# A nanobody against a Crp/Fnr family regulator, one substitution at a time

The starting design is a 115-residue nanobody that sits against a largely helical surface of a Crp/Fnr family transcriptional regulator from Pseudomonadota.

Target sequence: MRIVSAAQEILERLAGGSLPDWHLVESALRRKPLAPGDCLFLVGVAHPVVYFVESGVIKMVYETYDGDAWVKAFAAEGRFFASLAALTPGGVTSFSAIAACPASVESLPYHLLDQLGDKYPQWQRALRRGFEIYGFRKEARERDLLTLSAEERYRRFIEEYPHIAERVTDRDIAGYVRVTPVALSRIKARIKLRQTEEDDAF

Starting nanobody: QVQLQESGGGLVQPGGSLRLSCAASGSVYGIDLTGWYRQPPGKQREWVATILGAGSIDYADSVKGRFAISRDNAKNTVYLQMNDLKPEDTAVYYCNALSGSGNSWGQGTQVTVSS

This is the structural model for those sequences.
């Protein structure tokens, strides 16, 4: 049972304490339940909204010109996300957000958070820390894509995010690892064979 | 998914020092930030310090200059070095981690500052 909203829990950790004028945020907070496959938002729309995951897994998807779909990231409980491109004046979303499993998210208009950041140092800290975390996640993801093999990226994903891996499809995982579903199947087979050889050698 | 264990609390005289440890286990790669909080006797839990995965640090005003948070990534352990301790620092100290698997708290460690 959750006494406070996911948004409150996350934002207070980012700020390091309670946040002034919380009643304004509470009145603007919206909860949205999602069935698997439900689209939270599509790429290319005006959507200056920040999301907080209460339960489930959201996948963030890029579609390329030739119809391929790649997963830029997953967000599960304790995570927040937005399309940063959509948070700027006149901006539009750069990806689509889709429920990978049954999910519930909470939303806040970014403009409210931005205004509160202008008024209060606690809100400014929360926003600053949120952008820093988001930036660090992107840097780590970029480094892995550039410096690790697909098999190493798959291993890291399974080891570090088992709670996501068990709730998404192999097609989603392949899109995240940045390989075809066939290539992922081959990676999984190689890992399983190596595991068997290690067990037998003992 | 993330388990936290605090240690290093105890009884110390005013002006003394202690170092608290917060050892993390489980799905530690996904930790976005680790924080120290404290609950003084009869009061609500209050924030002390935060360290982000990228290394950025913030302190509550009441402890700036006296406390230092640090991290040893090889041991998955965050430390709180507490210097120039005062009676008002008496509290149960809690470690907190916010991660991609949710919000995790340790069980707490008692710090008592008294003459």

Every structure and every verdict on binding here comes from prediction, and none from measurement. Residues are numbered sequentially along each chain, without an antibody numbering scheme.

In CDR1, Asp32 forms salt bridges with the target's Arg79 and Arg137. In CDR2, Leu52 and Ala54 lie along the target helix that carries Arg129, Glu132, Ile133 and Phe136. CDR3 rests Leu98 on the target's Ile10, then runs past its His163 and Glu77. The framework joins in, with Tyr37 against target Arg13 and Trp47 against target Gly16 and Arg125.

Each round makes one substitution in the baseline, meaning the best design so far.

## 1. Aspartate in place of Gly100

Aspartate in place of Gly100, in CDR3, is predicted to improve binding. The glycine offers only a backbone hydrogen bond to the target's His163. Aspartate keeps that bond, adds a side-chain bond to the same histidine, packs against target Arg79 and Tyr161, and forms a salt bridge with the arginine. The gain probably comes from placing a polar side chain among partners that glycine cannot reach. Asp100 joins the baseline.

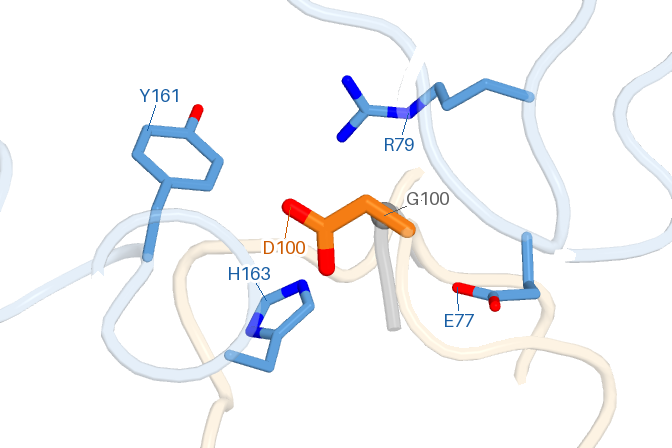
Aspartate (orange) in place of Gly100 (gray), with the target's Glu77, Arg79, Tyr161 and His163 in blue. In every panel, a dashed line is a polar contact in that particular model; the text follows the consensus of the predictions, so the two can differ.

## 2. Tyrosine in place of Ser101

Tyrosine in place of Ser101 renders the nanobody a less potent binder in the model. This CDR3 serine pairs backbone to backbone with the target's Glu77. Tyrosine instead packs and hydrogen-bonds against target His163, while the backbone bonds from binder positions 101 and 102 to Glu77 disappear, as does the one from Asp100 to His163. The ring seems to win its contacts by unseating the loop, and serine stays.

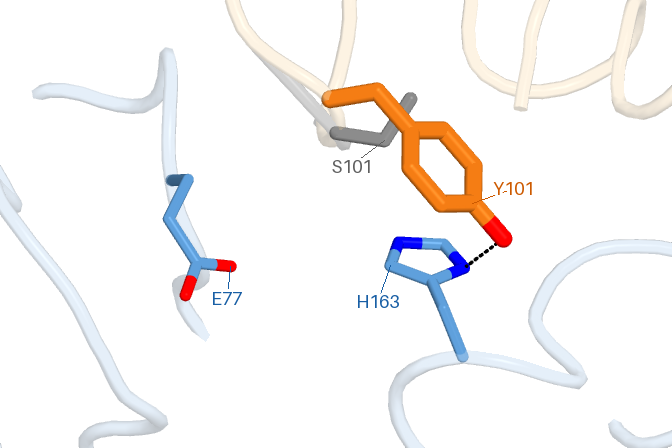
Tyrosine in place of Ser101, beside the target's Glu77 and His163.

## 3. Aspartate in place of Leu52

Aspartate in place of Leu52, in CDR2, is expected to lower affinity sharply. Leucine lies across the target's Arg129, Glu132 and Ile133. Aspartate gains a salt bridge to Arg129, but gives up that packing and brings its negative charge close to Glu132. Lost nonpolar contact and repulsion together probably outweigh the new ion pair, so the baseline keeps leucine.

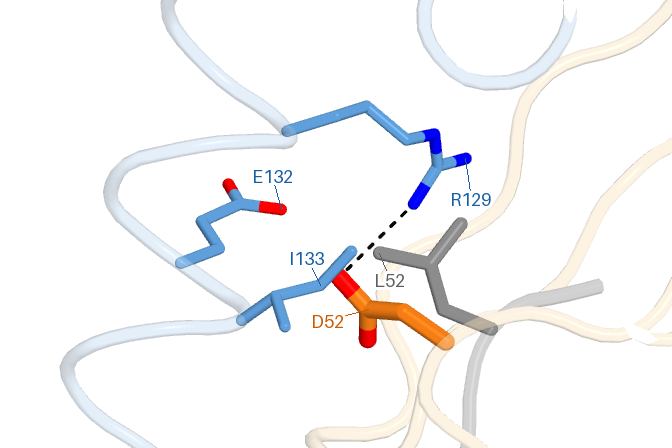
Aspartate in place of Leu52, with the target's Arg129, Glu132 and Ile133.

## 4. Phenylalanine in place of Ser101

With phenylalanine in place of Ser101, the nanobody is predicted to grip the target worse. Unlike tyrosine, it preserves the backbone bond to target Glu77 while leaning on His163. Yet the binder's Asp100 again loses its packing on target Tyr161 and its backbone bond to His163. Both rings disturb the same neighbour, which suggests that this CDR3 position suits a small residue. Serine is retained.

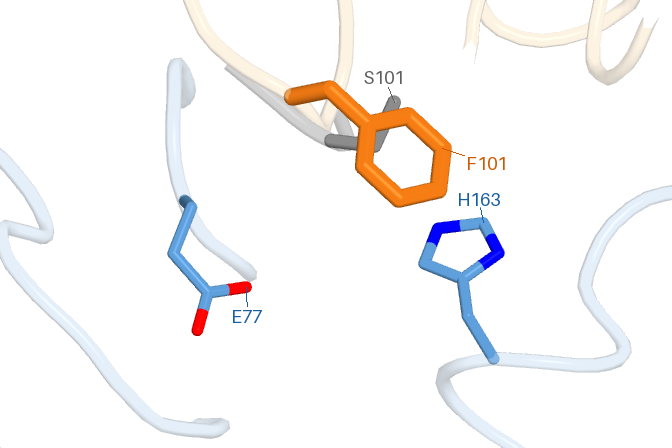
Phenylalanine in place of Ser101, with the target's Glu77 and His163.

## 5. Tyrosine in place of Ile31

For tyrosine in place of Ile31, in CDR1, the computed effect on binding is strongly unfavorable. Either residue only grazes the target's Arg137, and the changes elsewhere are a mixture of gains and losses, so the contacts do not explain so large a drop. Isoleucine may help to shape CDR1 from within, though that is conjecture. It remains in the baseline.

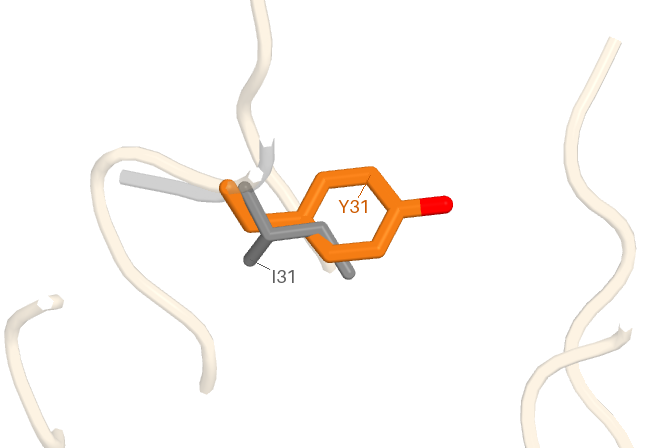
Tyrosine in place of Ile31, with no target residue near enough to be drawn.

## 6. Arginine in place of Ser27

Arginine in place of Ser27 weakens predicted binding. This CDR1 serine hardly reaches the target's Pro162 and His163, whereas arginine packs against both. Farther off, the binder's Tyr37 loses its hydrogen bond to the backbone of target Gly16, while CDR2 gains polar contacts. Nothing here clearly accounts for the decline, but extra contact at the rim is evidently not enough. Serine stays.

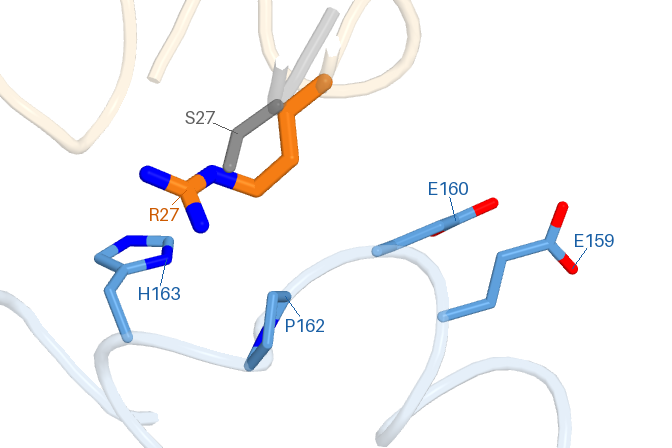
Arginine in place of Ser27, near the target's Glu159, Glu160, Pro162 and His163.

## 7. Valine in place of Leu98

Valine in place of Leu98, in CDR3, is predicted to make the nanobody far less potent at binding. Leucine rests against the target's Ile10 and Arg13. With valine, the complex cannot be modelled reliably, so there are no new contacts to interpret. A shorter, beta-branched side chain might fall short of the target helix or alter the base of the loop. Leucine is kept.

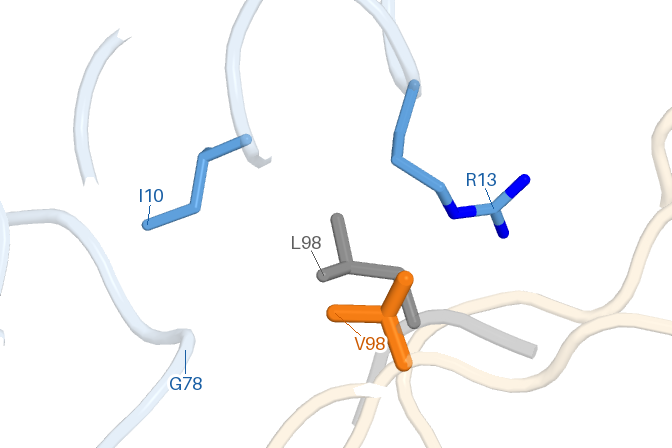
Valine in place of Leu98, with the target's Ile10, Arg13 and Gly78.

## 8. Isoleucine in place of Gly53

Isoleucine in place of Gly53, in CDR2, is expected to raise affinity. Glycine only brushes the target's Phe136, while isoleucine packs against it, and covering that aromatic ring with a hydrophobic side chain is a plausible source of the gain. CDR1 may contribute too, since the backbones of the binder's Tyr29 and Ile31 now hydrogen-bond to target Arg137. Ile53 is carried forward with Asp100.

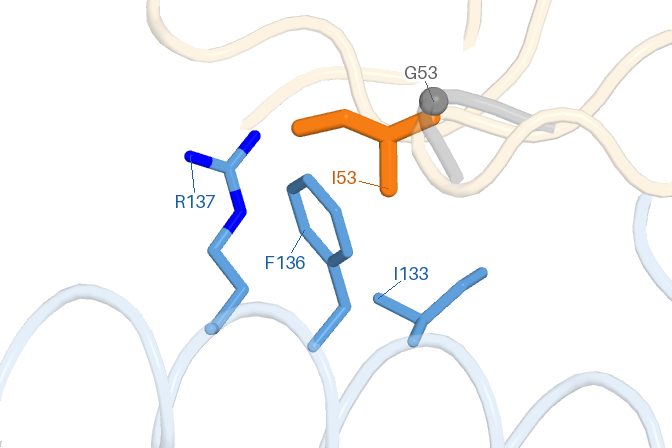
Isoleucine in place of Gly53, with the target's Ile133, Phe136 and Arg137.

## 9. Serine in place of Tyr29

With serine in place of Tyr29, the modelled grip on the target is about the same. Serine keeps both the backbone bond to target Arg137 and the contact with target Glu160. The aromatic ring therefore looks dispensable at this CDR1 position, but with nothing gained, tyrosine stays in the baseline.

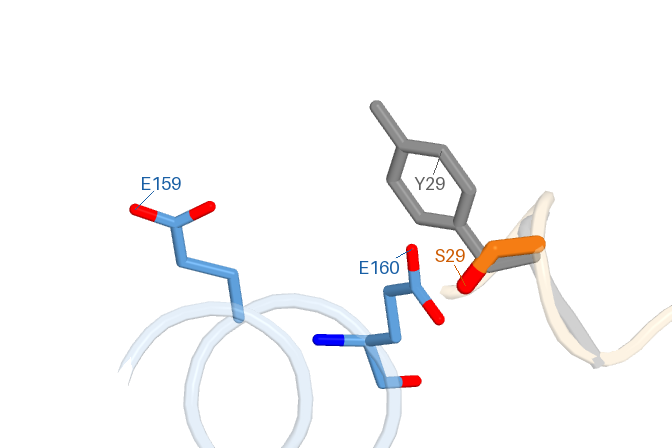
Serine in place of Tyr29, beside the target's Glu159 and Glu160.

## 10. Leucine in place of Asp100

The predicted verdict on leucine in place of Asp100 is unfavorable. Leucine still packs against the target's Arg79 and Tyr161, but the salt bridge to Arg79 and the hydrogen bonds to His163 are gone. Because the two side chains are similar in shape, this suggests that the site rewards polar interactions beyond simple filling. Aspartate is retained.

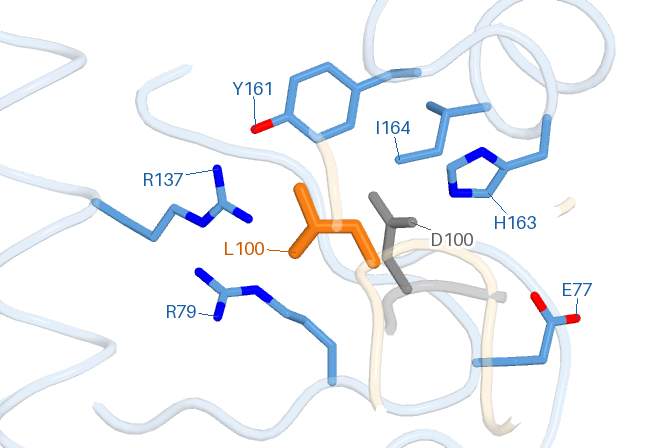
Leucine in place of Asp100, among target residues including Arg79, Tyr161 and His163.

## 11. Proline in place of Ile53

Proline in place of Ile53 is predicted to weaken binding. It still touches the target's Phe136, but the backbone bonds from the binder's Tyr29 and Ile31 to target Arg137, which arrived with isoleucine, are lost. Contact with Phe136 is apparently only part of the story, and proline's constrained backbone may change how CDR2 and CDR1 settle together. Isoleucine stays.

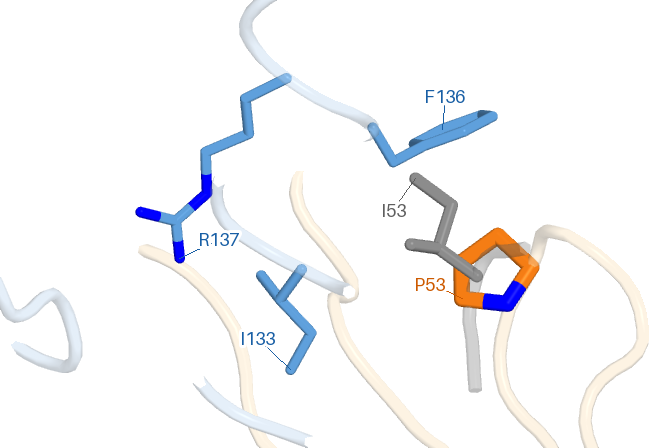
Proline in place of Ile53, with the target's Ile133, Phe136 and Arg137.

## 12. Tyrosine in place of Leu98

Tyrosine in place of Leu98 renders the nanobody a much less potent binder in the prediction. Locally it looks comfortable, packing on the target's Ile10 and Arg13 and hydrogen-bonding to the backbone of its Gly78. The losses appear in CDR1, where Gly30 gives up its backbone bond to target Arg79, Asp32 its packing on that arginine, and Leu33 its contact with target Leu14. The longer side chain may wedge CDR1 away, and it is not adopted.

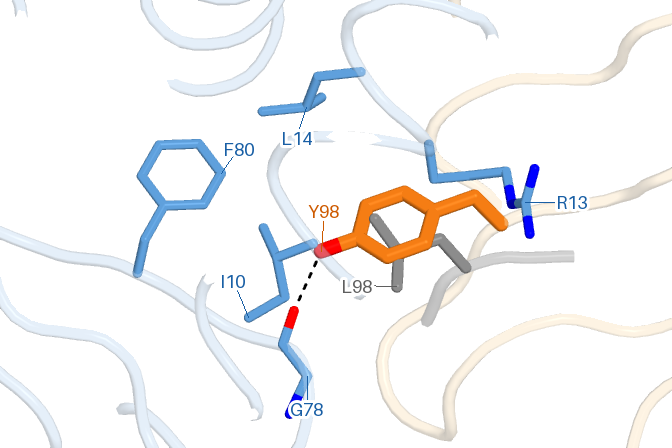
Tyrosine in place of Leu98, with the target's Ile10, Arg13, Leu14, Gly78 and Phe80.

## 13. Tryptophan in place of Tyr29

Tryptophan in place of Tyr29 is expected to leave affinity essentially intact. It keeps the backbone bond to target Arg137, and both packs and hydrogen-bonds with target Glu160 and Tyr161, while the binder's Asp100 loses its backbone bond to His163. Serine, tyrosine and tryptophan all fare alike, so the side chain here seems to matter little. The baseline is unchanged.

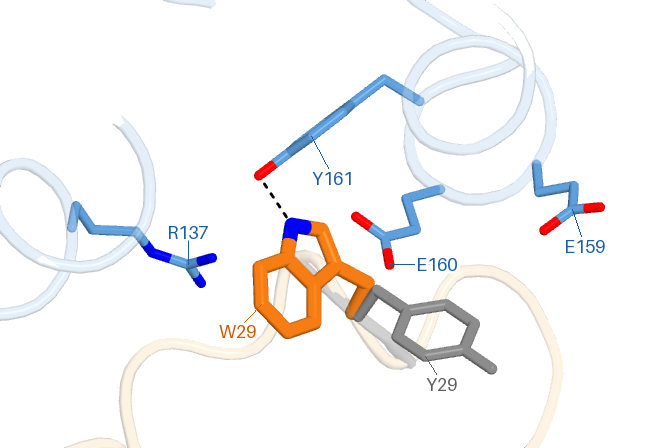
Tryptophan in place of Tyr29, with the target's Arg137, Glu159, Glu160 and Tyr161.

## 14. Aspartate in place of Gly30

With aspartate in place of Gly30, in CDR1, the computed grip is worse. The backbone bonds to target Arg79 and Arg137 survive, and the new side chain reaches target Tyr161 and His163. However, the binder's Asp100 already uses those partners, and now loses its packing on the first and its backbone bond to the second. The two carboxylates probably compete for one site. Glycine remains.

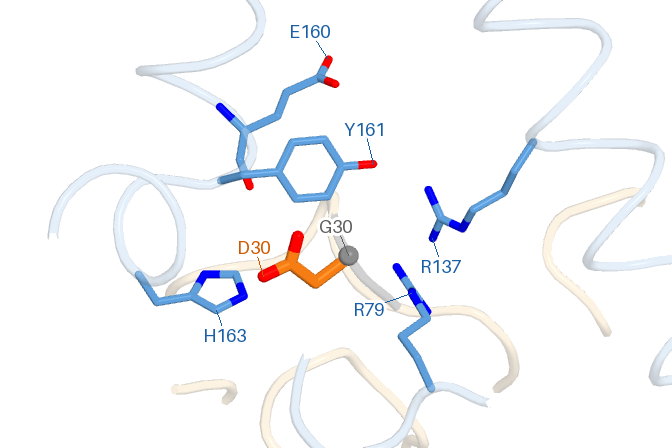
Aspartate in place of Gly30, with the target's Arg79, Arg137, Tyr161 and His163.

## 15. Aspartate in place of Ser56

For aspartate in place of Ser56, in CDR2, the predicted effect on binding is unfavorable. A serine hydroxyl can both donate and accept hydrogen bonds, and here it links the target's Arg129 and Glu132. Aspartate loses those bonds and sets a negative charge beside Glu132. As at binder position 52, repulsion is a likely part of the cost. Serine is kept.

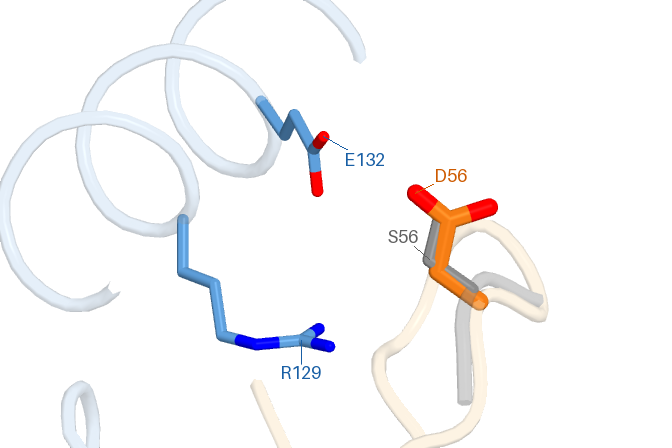
Aspartate in place of Ser56, beside the target's Arg129 and Glu132.

## 16. Phenylalanine in place of Leu98

Phenylalanine in place of Leu98 weakens binding in the model. It maintains the packing on target Ile10 and Arg13, but, as with tyrosine, the binder's Gly30 loses its bond to target Arg79 and Asp32 its packing there. This time the binder's Leu33 stays against target Leu14, which may explain the milder penalty. Leucine appears to be the best fit among those tried, and it stays.

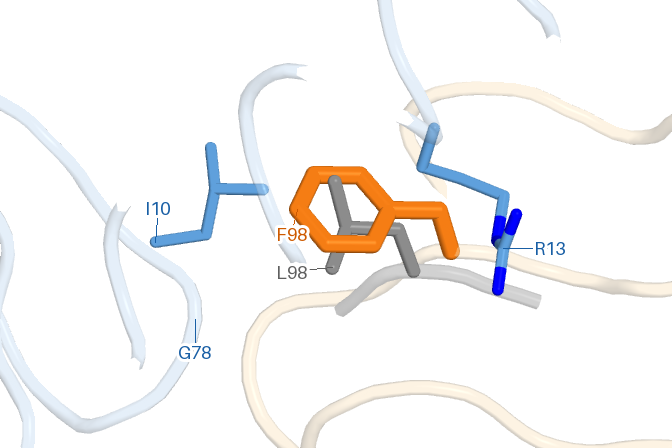
Phenylalanine in place of Leu98, with the target's Ile10, Arg13 and Gly78.

## 17. Glutamine in place of Asp100

Glutamine in place of Asp100 leaves the nanobody's predicted binding neither clearly stronger nor weaker. It gives up the salt bridge but still packs on target Arg79, keeps the backbone bond to target His163, and finds a new hydrogen bond to the backbone of target Ala76. Set beside leucine, this suggests that hydrogen bonding can stand in for the charge. Aspartate remains in the baseline.

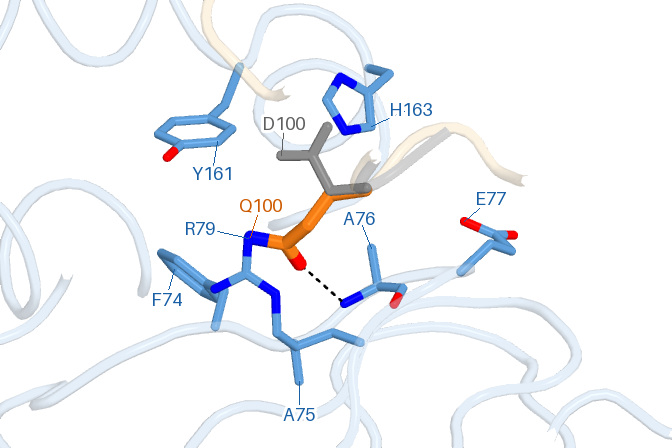
Glutamine in place of Asp100, among target residues including Ala76, Arg79, Tyr161 and His163.

## 18. Serine in place of Asn103

Serine in place of Asn103, in CDR3, is expected to raise affinity. In the baseline, asparagine lies against the target's Arg13. Serine instead packs and hydrogen-bonds with target Glu9, and the binder's Tyr37 gains a hydrogen bond to Arg13. The smaller residue may suit Glu9 while freeing the arginine to meet the framework. Ser103 joins the baseline.

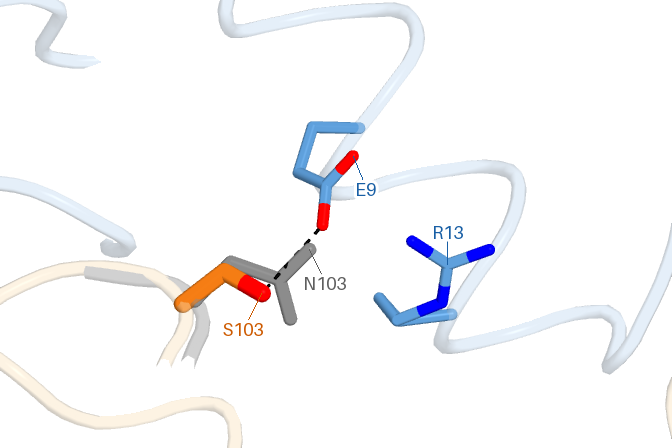
Serine in place of Asn103, with the target's Glu9 and Arg13.

## The final design and what this target wants

The best design carries isoleucine in place of Gly53, aspartate in place of Gly100 and serine in place of Asn103. It is predicted to bind far better than the starting nanobody, with a confidently modelled interface.

Final nanobody: QVQLQESGGGLVQPGGSLRLSCAASGSVYGIDLTGWYRQPPGKQREWVATILIAGSIDYADSVKGRFAISRDNAKNTVYLQMNDLKPEDTAVYYCNALSDSGSSWGQGTQVTVSS

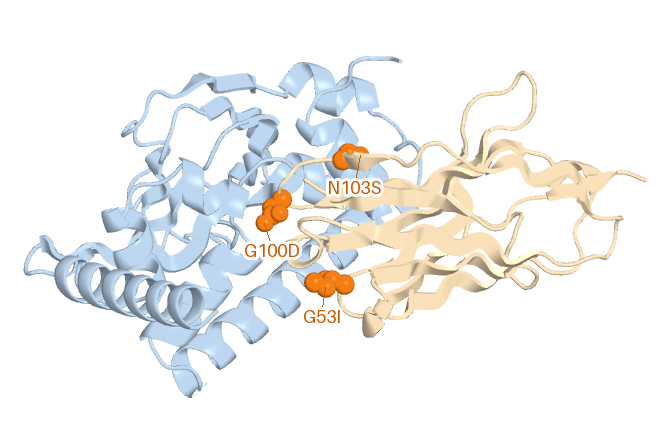
The final complex, with the target in pale blue, the nanobody in pale orange and the substituted side chains as orange spheres.

The predictions favor aliphatic side chains of well-matched size against the target's helices: binder Leu98 on Ile10 and Arg13, binder Leu52 on Arg129 and Ile133, and binder Ile53 on Phe136. Around the target's Arg79, Arg137 and His163 they favor polar contacts, supplied by the CDR1 backbone, Asp32, and aspartate or glutamine at binder position 100. Small serines suit binder positions 56, 101 and 103, while position 29 accepts both small and large residues.

They argue against valine or an aromatic ring at binder position 98, rings at 101, tyrosine at 31, proline at 53 and arginine at 27. They also disfavor aspartate where another acid is already close, whether at binder positions 52 and 56 beside the target's Glu132, or at position 30 near the binder's own Asp100. In general, they favor added contacts that leave the neighbouring loops seated on the target.